# A nanobody on the helices of a bacterial enzyme

The starting design is a 112-residue nanobody that sets CDR2, part of CDR3 and a framework side chain against a largely helical patch of its target, a bacterial enzyme of the catechol 2,3-dioxygenase-like lactoylglutathione lyase family. All structures and binding changes here come from a computer model, and none has been measured.

Target sequence: MQPIIDHIQITVKDLDAAEAFYDRLMPILGFDLAHKAKGKVPAHEFEVVEYYHPALIFAINSPRSAFKDDSIHRRKPGALHHIAFKASSRNEIDELYPLIKAAGAHIVDVPKFYPQHGESYYALFFKDQEGIKYELVFEEGRMG

Starting nanobody: EVQLVESGGGLVQAGGSLRLSCVASGIIIRSSMIAWYRQPPGNERDWVATIIQGVILYADSVKGRFTVSRDNAKNTLYLQMNSLEPEDTATYYCWDFKKKIWGQGTLVTVSS

The predicted pose of the binder on its target:
């Protein structure tokens, strides 16, 4: 068994506003907008937008009507705390940082080292418009 | 062989306009992640704008004044620069993120 994530789906509060942001972000992360797909899932009361990459599918969906007024907080039990995407180098993180900022991300921390995670651990943390948190990370020598 | 060739630079008065061109060979502009950078005299290269998959992103310093477009038939990326200011004086470069190549640059001088 190789523990490779096939897909991730995230519930957002405002699907239309989120789609506008993720349309700008996902190409920067290497996703292919030509294969972006949209759908409805009436049985579960949501709409979904799917972004495609050869390595994984990333999807966002509208909230069920009963939960439309719930706040997002990444520290609640069961919440998404953050997702880290692996970069190929520190230079890649530095190159993508201004693009991610210009796409409308809220920058949590500029690219920097995090020696508490390892001497070569280098990362950029940012959030979408709803506070969902992401990381680009590079670390030398982890698992070869 | 992959090559990027910038042109269209020159001397312009403040408030004026210029259009820069970046002609590509060995890569296809339509499917490229490609950017404009600029290097002011005595400074490092600064990111200006990027096009990727039809999405166009601008640095805050140029947003609303500069416009990126492309002509896929001519394999050319454009930078339309309006309302130019002396601070826009720089050598302007194309950069392809995947191939990691620069053009030779084209000088833009904005006089007051």
């Amino acid at each position: 068994m190789q523990p490779i994530i096939d897909h991730i789906q995230i519930t957002v509060k405002d699907l239309d506003a989120a789609e506008a942001f993720y349309d700008r972000l996902m190409p920067i992360l290497g996703f292919d907008l030509a294969h972006k797909a949209k759908g409805k899932v009436p049985a579960h009361e949501f709409e979904v937008v799917e972004y495609y990459h050869p390595a994984l599918i990333f999807a966002i969906n509208s909230p069920r009507s009963a939960f439309k007024d719930d706040s997002i907080h990444r520290r609640k039990p069961g919440a998404l705390h953050h997702i880290a995407f692996k970069a190929s180098s520190r230079n890649e993180i530095d190159e993508l940082y201004p693009l991610i900022k210009a796409a409308g991300a809220h920058i949590v921390d500029v690219p920097k080292f995090y020696p508490q995670h390892g001497e070569s651990y280098y990362a950029l943390f940012f959030k979408d418009q709803e506070g969902i948190k992401y990381e680009l990370v590079f670390e030398e020598g982890r698992m070869g | 062989e992959v090559q990027l060739v910038e042109s269209g630079g020159g001397l312009v008065q403040a408030g004026g306009s210029l259009r820069l061109s970046c002609v590509a060979s060995g890569i296809i502009i339509r499917s490229s992640m490609i950017a404009w950078y600029r290097q002011p005299p005595g400074n490092e290269r600064d990111w200006v704008a990027t096009i990727i998959q039809g999405v166009i992103l601008y640095a805050d310093s140029v947003k609303g004044r500069f416009t990126v477009s492309r002509d896929n038939a001519k394999n050319t990326l454009y930078l339309q620069m309006n309302s130019l200011e002396p601070e826009d004086t720089a050598t302007y470069y194309c950069w392809d993120f995947k191939k990691k190549i620069w053009g030779q640059g084209t000088l833009v001088t904005v006089s007051s």

Numbering is sequential along each chain, with no antibody scheme applied.

In CDR2, Ile52 and Gln53 rest on the target's Pro27, and Gln53 also hydrogen-bonds to the backbone of target Phe31 and Leu33. The binder's Val55 lies against target Arg24, while its Leu57 nestles among target Ile28, Leu99, Ala102 and Ala103.

The binder's Thr50 and Phe97 also meet Leu99, and its framework Trp47 covers target Pro98, Leu99 and Ala102. Lys100 of CDR3 forms a salt bridge with target Glu95.

Each mutant is made from the best design so far, called the baseline, and compared with it. The changes are always in the binder.

## CDR2 and the helix carrying Pro27

Q: What happens to predicted affinity with Ile52 to Met and Val55 to Glu?

A: It falls sharply. The baseline's Ile52 sits on target Pro27 and its Val55 on Arg24, but the model cannot place this mutant with confidence. Glutamate might seem a natural partner for arginine, yet valine may be using the greasy stem of that side chain.

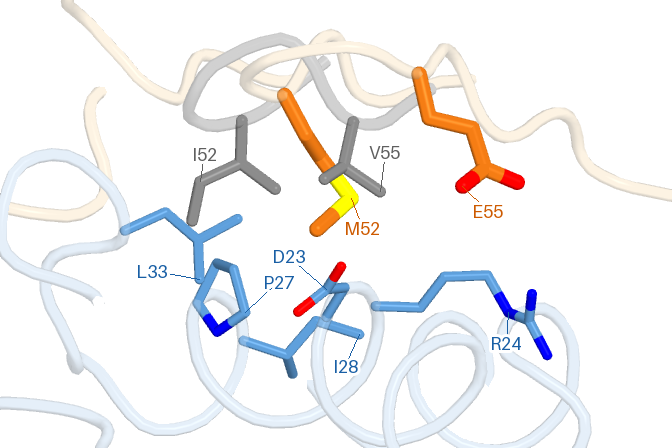
Ile52 to Met and Val55 to Glu beside target Arg24, Pro27 and Ile28, with old side chains gray, new ones orange and target residues blue. Here and below, any dashes link polar atoms that lie close in one sampled model; the description keeps to bonds found in a majority of the models.

Q: Is the mutant with Ile52 to His and Lys100 to Ser expected to keep, gain or lose binding?

A: It is likely to lose a great deal, and no reliable pose emerges. Histidine brings a polar ring to the nonpolar contact with target Pro27, and serine cannot form lysine's salt bridge to Glu95. Either could be responsible.

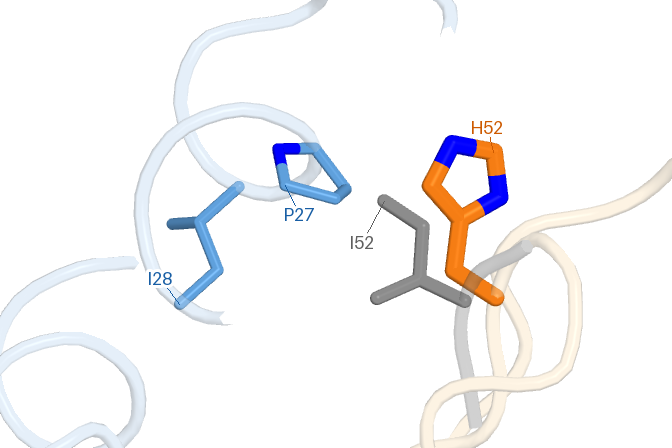
Ile52 to His, with target Pro27 and Ile28.

Q: How does Gln53 to Met with Leu57 to Val fare against the baseline?

A: Far worse in the prediction, with the binding position left uncertain. Methionine lacks the amide that suits Gln53 to bonding with the target backbone. Valine is shorter than leucine and may leave a gap beside target Ile28 and Leu99.

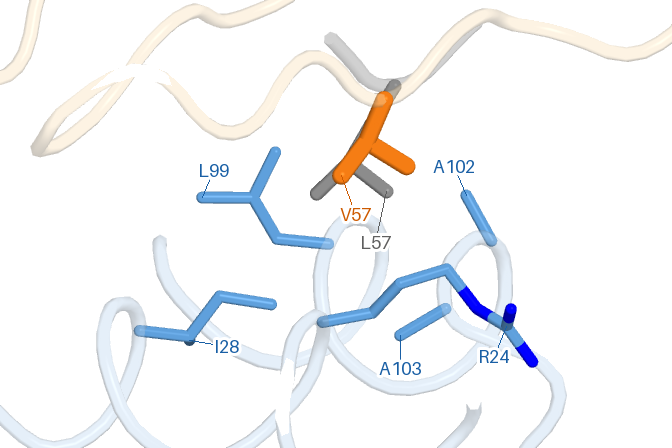
Leu57 to Val among target Ile28, Leu99, Ala102 and Ala103.

Q: Do Gln53 to Glu, Val55 to Ile and Leu57 to Arg make a stronger or weaker binder?

A: A much weaker one, the model predicts, with no dependable pose. Charged glutamate cannot donate a hydrogen bond as glutamine can, and arginine puts a charge where leucine meets nonpolar target residues. The milder change facing target Arg24 cannot be judged in this company.

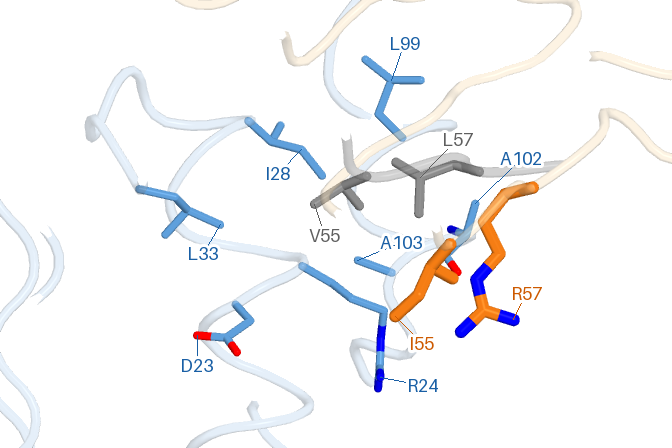
Leu57 to Arg and Val55 to Ile, near target Arg24, Ile28 and Leu99.

## Around the target's Glu95 and Leu99

Q: What is the verdict on Ile34 to Leu, Ile56 to Leu and Phe97 to Tyr?

A: Beneficial for predicted binding, and this mutant becomes the baseline. Tyr97 keeps phenylalanine's contact with target Leu99 and also reaches Glu95, plausibly because a hydroxyl-tipped ring suits the border between greasy and charged surface. Binder positions 34 and 56 make no steady target contact before or after, though they may still contribute indirectly.

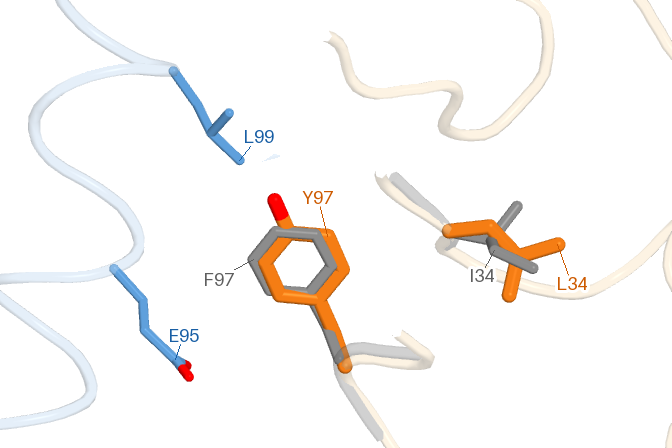
Phe97 to Tyr and Ile34 to Leu, with target Glu95 and Leu99.

Q: With Thr50 to Trp, Gln53 to Tyr and Lys100 to Arg, does binding match, exceed or fall short of the baseline?

A: It is predicted to fall far short, and the model finds no convincing pose. Arginine keeps the charge that pairs with target Glu95. The large rings are likelier culprits: tryptophan may crowd target Leu99, and tyrosine may be unable to copy glutamine's backbone hydrogen bonds.

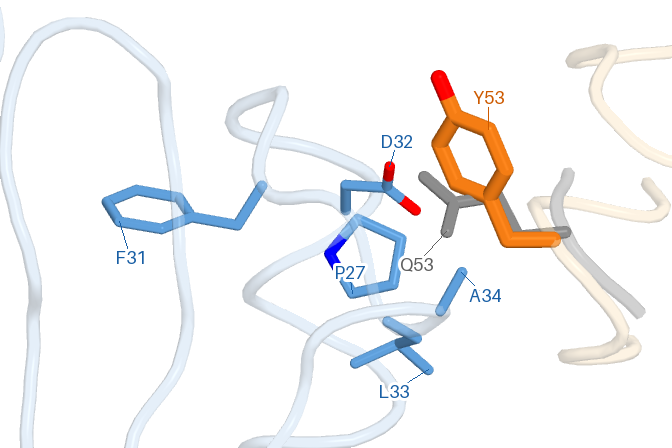
Gln53 to Tyr beside target Pro27, Phe31, Asp32 and Leu33.

Q: How does predicted affinity respond to Met33 to Phe, Thr50 to Met and Leu57 to Ile?

A: It drops steeply, leaving no trustworthy pose. All three binder positions lie near target Leu99, although Met33 only grazes it and Leu96. The new side chains are all hydrophobic, so the trouble is probably size or shape.

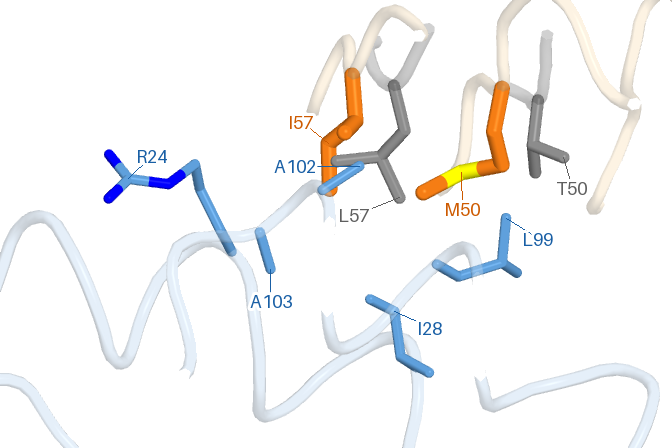
Leu57 to Ile and Thr50 to Met, with target Ile28, Leu99 and Ala102.

Q: Should we expect Val55 to Met and Lys100 to Asn to keep, gain or lose binding?

A: They are likely to lose binding. Met55 spreads from target Arg24 onto Pro27 and Ile28, and the binder's Trp95 now leans on target Glu95. However, Asn100 makes no steady contact in place of the salt bridge, and the binder's Leu57 slips off target Ala103. The losses appear to outweigh the added packing.

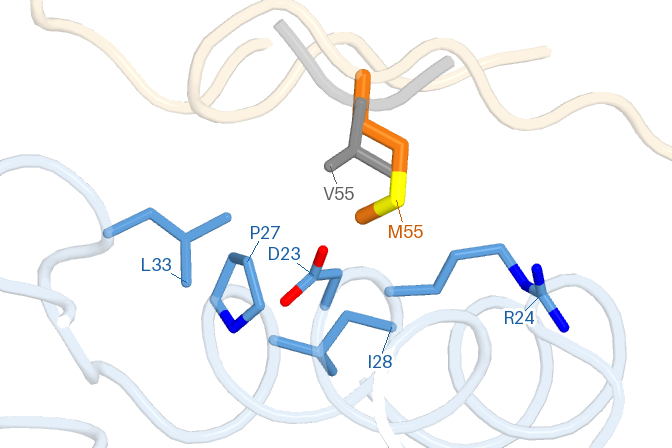
Val55 to Met, with target Arg24, Pro27 and Ile28.

Q: How does the mutant with Leu57 to Gly and Trp95 to Phe fare?

A: Much worse by the model's estimate, and it cannot be placed reliably. The binder's Trp95 only brushes target Glu95, whereas Leu57 spans the space between target helices. Removing that side chain altogether is the more obvious suspect.

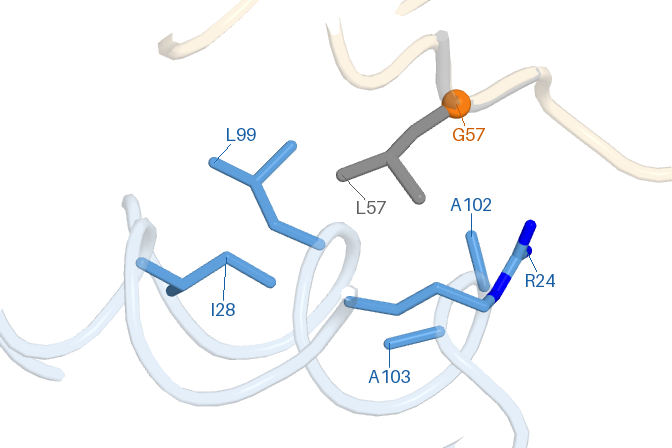
Leu57 to Gly, laid onto the earlier design's pose, with target Ile28, Leu99, Ala102 and Ala103.

## The CDR2 turn and its neighbors

Q: Is the mutant with Gln53 to Leu and Val55 to Trp a stronger or weaker binder?

A: Far weaker, as modelled, with no settled pose. Leucine might still cover target Pro27, but its side chain cannot hydrogen-bond to the backbone of Phe31 or Leu33. Tryptophan may also be too bulky for valine's spot against Arg24.

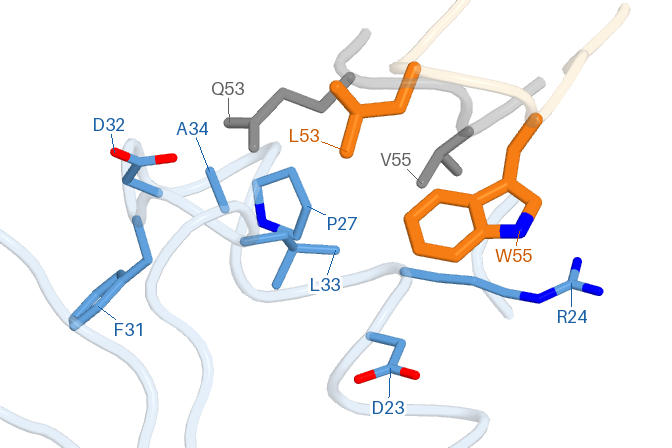
Val55 to Trp and Gln53 to Leu, with target Arg24, Pro27, Phe31 and Leu33.

Q: Where does the verdict land on Ile29 to Val and Ile52 to Val?

A: They are predicted to be beneficial, and both join the baseline. Val52 rests on target Pro27 as isoleucine does, so the smaller branched side chain seems sufficient. Binder position 29 has no steady contact either way, and Lys100 loses its salt bridge to target Glu95. These contacts do not explain the gain.

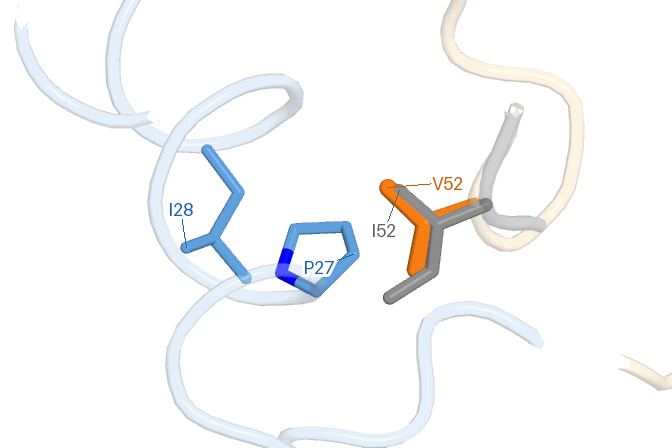
Ile52 to Val, with target Pro27 and Ile28.

Q: Do Met33 to Glu and Leu57 to Phe retain, exceed or fall short of the baseline's binding?

A: They fall well short in the prediction. Phe57 keeps leucine's partners and adds target Arg24, but the binder's Glu33 loses methionine's faint touch on target Leu96 and Leu99, and Tyr97 comes off Leu99. The larger ring may shift the fit, or the new charge may be unwelcome near a greasy patch.

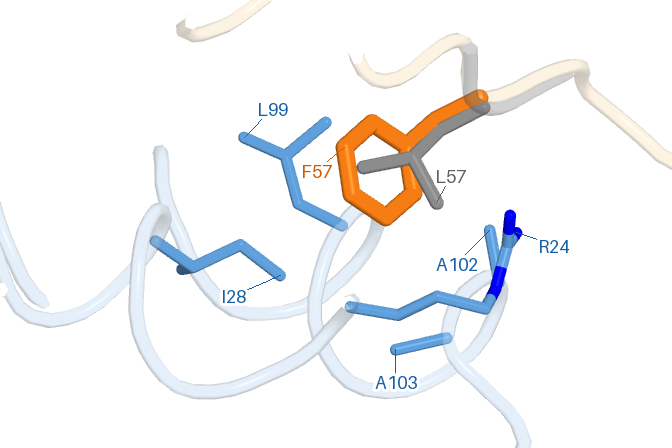
Leu57 to Phe among target Arg24, Ile28, Leu99, Ala102 and Ala103.

Q: Which way does predicted affinity move with Thr50 to Ile and Tyr58 to Trp?

A: Down, by a wide margin. Ile50 still meets target Leu99, and Trp58 skims Ala102 as tyrosine does. The binder's Gln53 gains packing on target Leu33, and its Tyr97 on Glu95 and Leu96, but Leu57 loses Leu99. Perhaps the larger side chains nudge Leu57 out of place.

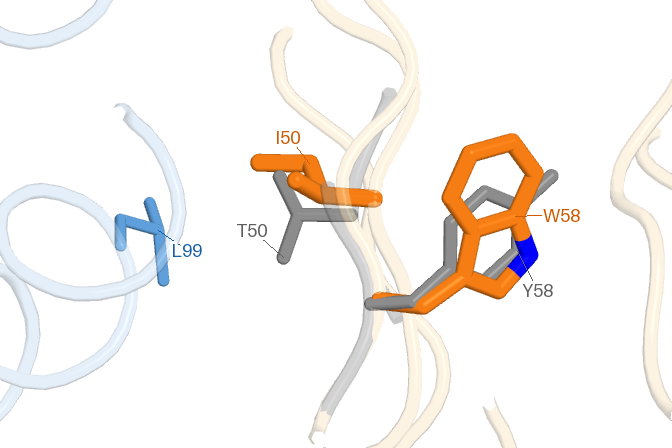
Thr50 to Ile and Tyr58 to Trp, with target Leu99.

Q: Is binding expected to be kept, gained or lost with the binder's Ile28 to Thr and Gly54 to Thr?

A: A gain is likely, and both changes enter the baseline. Binder position 28, in CDR1, makes no steady contact in either form, while Thr54 adds a light touch on target Leu33. Val55 now also reaches target Pro27, and the salt bridge from Lys100 to target Glu95 returns. This suggests a subtle reseating, though neither change can be credited alone.

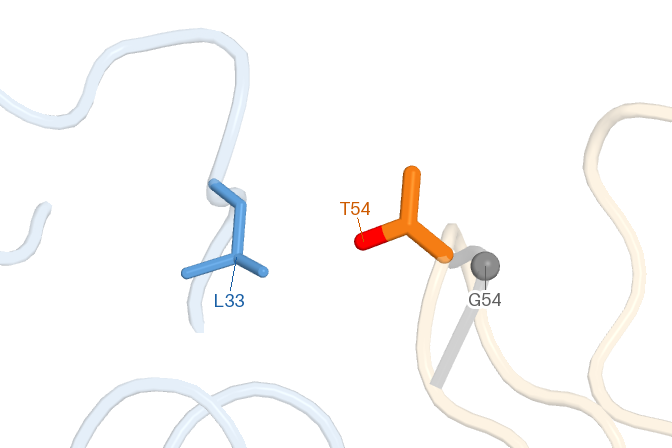
Gly54 to Thr, with target Leu33.

## CDR2 and CDR3 on either side of Leu99

Q: How do Leu57 to Ile and Tyr97 to Arg fare against the baseline?

A: They are computed to fare far worse, and the pose becomes uncertain. Both original side chains press on target Leu99. Isoleucine branches closer to the backbone than leucine, and arginine, though it could in principle pair with target Glu95, gives up the aromatic ring.

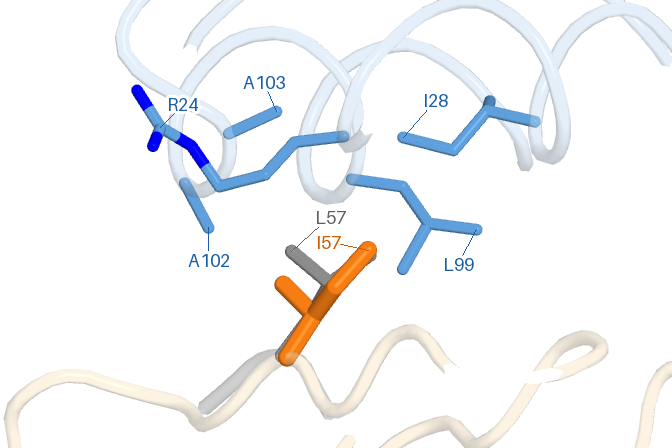
Leu57 to Ile, with target Ile28, Leu99, Ala102 and Ala103.

Q: Do Val52 to Ile and Tyr97 to Pro give a stronger or weaker binder?

A: A far weaker one is predicted. Ile52 restores the starting residue and still sits on target Pro27. The binder's Pro97 abandons target Leu99 and only grazes Glu95. Losing the ring, and perhaps distorting CDR3, is the likelier cause of so large a drop.

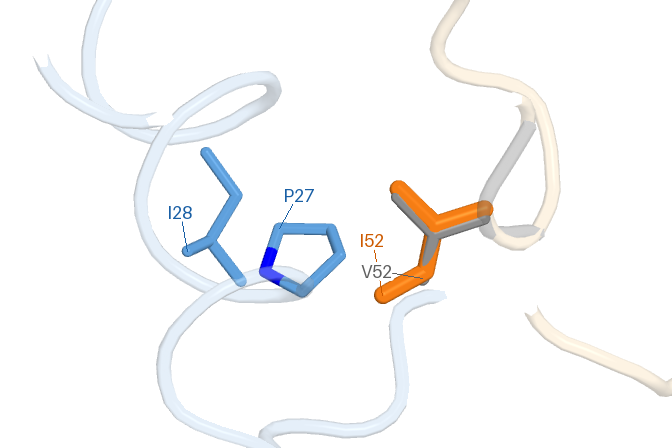
Val52 to Ile, with target Pro27 and Ile28.

Q: And the verdict on Val55 to Ser, Leu56 to Tyr and Leu57 to Val?

A: Highly detrimental to predicted binding, with no credible pose. The binder's Leu56 hardly meets target Arg24, but its neighbors are well engaged. Shrinking both probably strips nonpolar cover from target Arg24 and Pro27 and from the hollow beside Leu99.

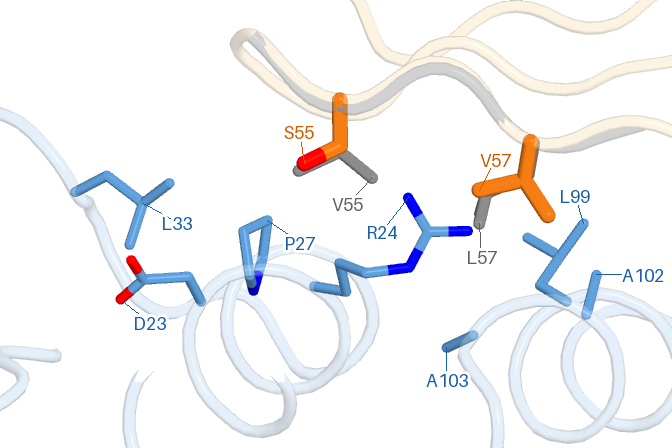
Leu57 to Val and Val55 to Ser, laid onto the earlier design's pose, with target Arg24, Pro27, Leu99 and Ala102.

Q: Does the mutant with Thr54 to Ala and Tyr97 to Thr retain, exceed or fall short of the baseline's binding?

A: It is expected to fall far short. The binder's Thr97 and Trp95 both gain hydrogen bonds to target Glu95, but position 97 no longer covers Leu99, and Ala54 loses the light touch on target Leu33. New polar bonds seem a poor trade for that packing.

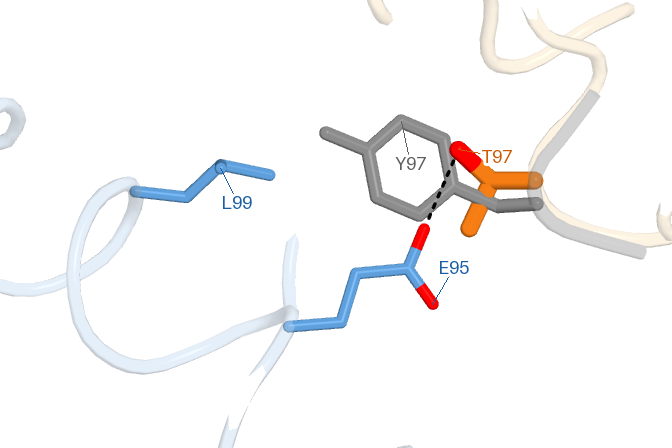
Tyr97 to Thr, with target Glu95 and Leu99.

## The whole interface

The best design carries Ile28 to Thr, Ile29 to Val, Ile34 to Leu, Ile52 to Val, Gly54 to Thr, Ile56 to Leu and Phe97 to Tyr. Its predicted binding is far better than the starting design's, and its modelled interface is confident.

Final nanobody: EVQLVESGGGLVQAGGSLRLSCVASGITVRSSMLAWYRQPPGNERDWVATIVQTVLLYADSVKGRFTVSRDNAKNTLYLQMNSLEPEDTATYYCWDYKKKIWGQGTLVTVSS

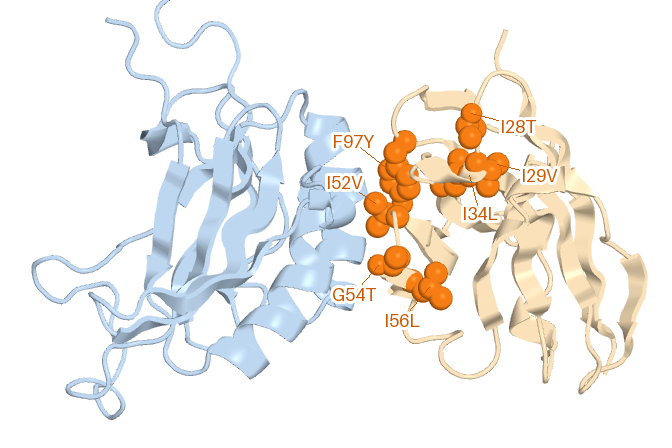
The whole final complex, target in pale blue and binder in pale orange, with side chains that differ from the start as orange spheres.

The predictions favor a snug, mostly nonpolar fit around the target's Leu99. On the binder, that means leucine at 57, a small threonine at 50 and an aromatic ring at 97, tyrosine in the best design. Framework Trp47 completes the patch, though it is never varied. Every mutant replacing Leu57 does far worse, even with isoleucine.

Around target Pro27 and Arg24, the predictions favor compact valines at binder positions 52 and 55, with Gln53 bonding to the target backbone. Lys100 suits target Glu95, although one improved design manages without that salt bridge.

Because the changes always come in groups, these preferences are inferences. They point toward conservative swaps and adjustments at the margins, and away from charge or extra bulk in the nonpolar patch, shrinking Leu57, replacing the amide of Gln53 or trading the ring at 97 for polar contacts.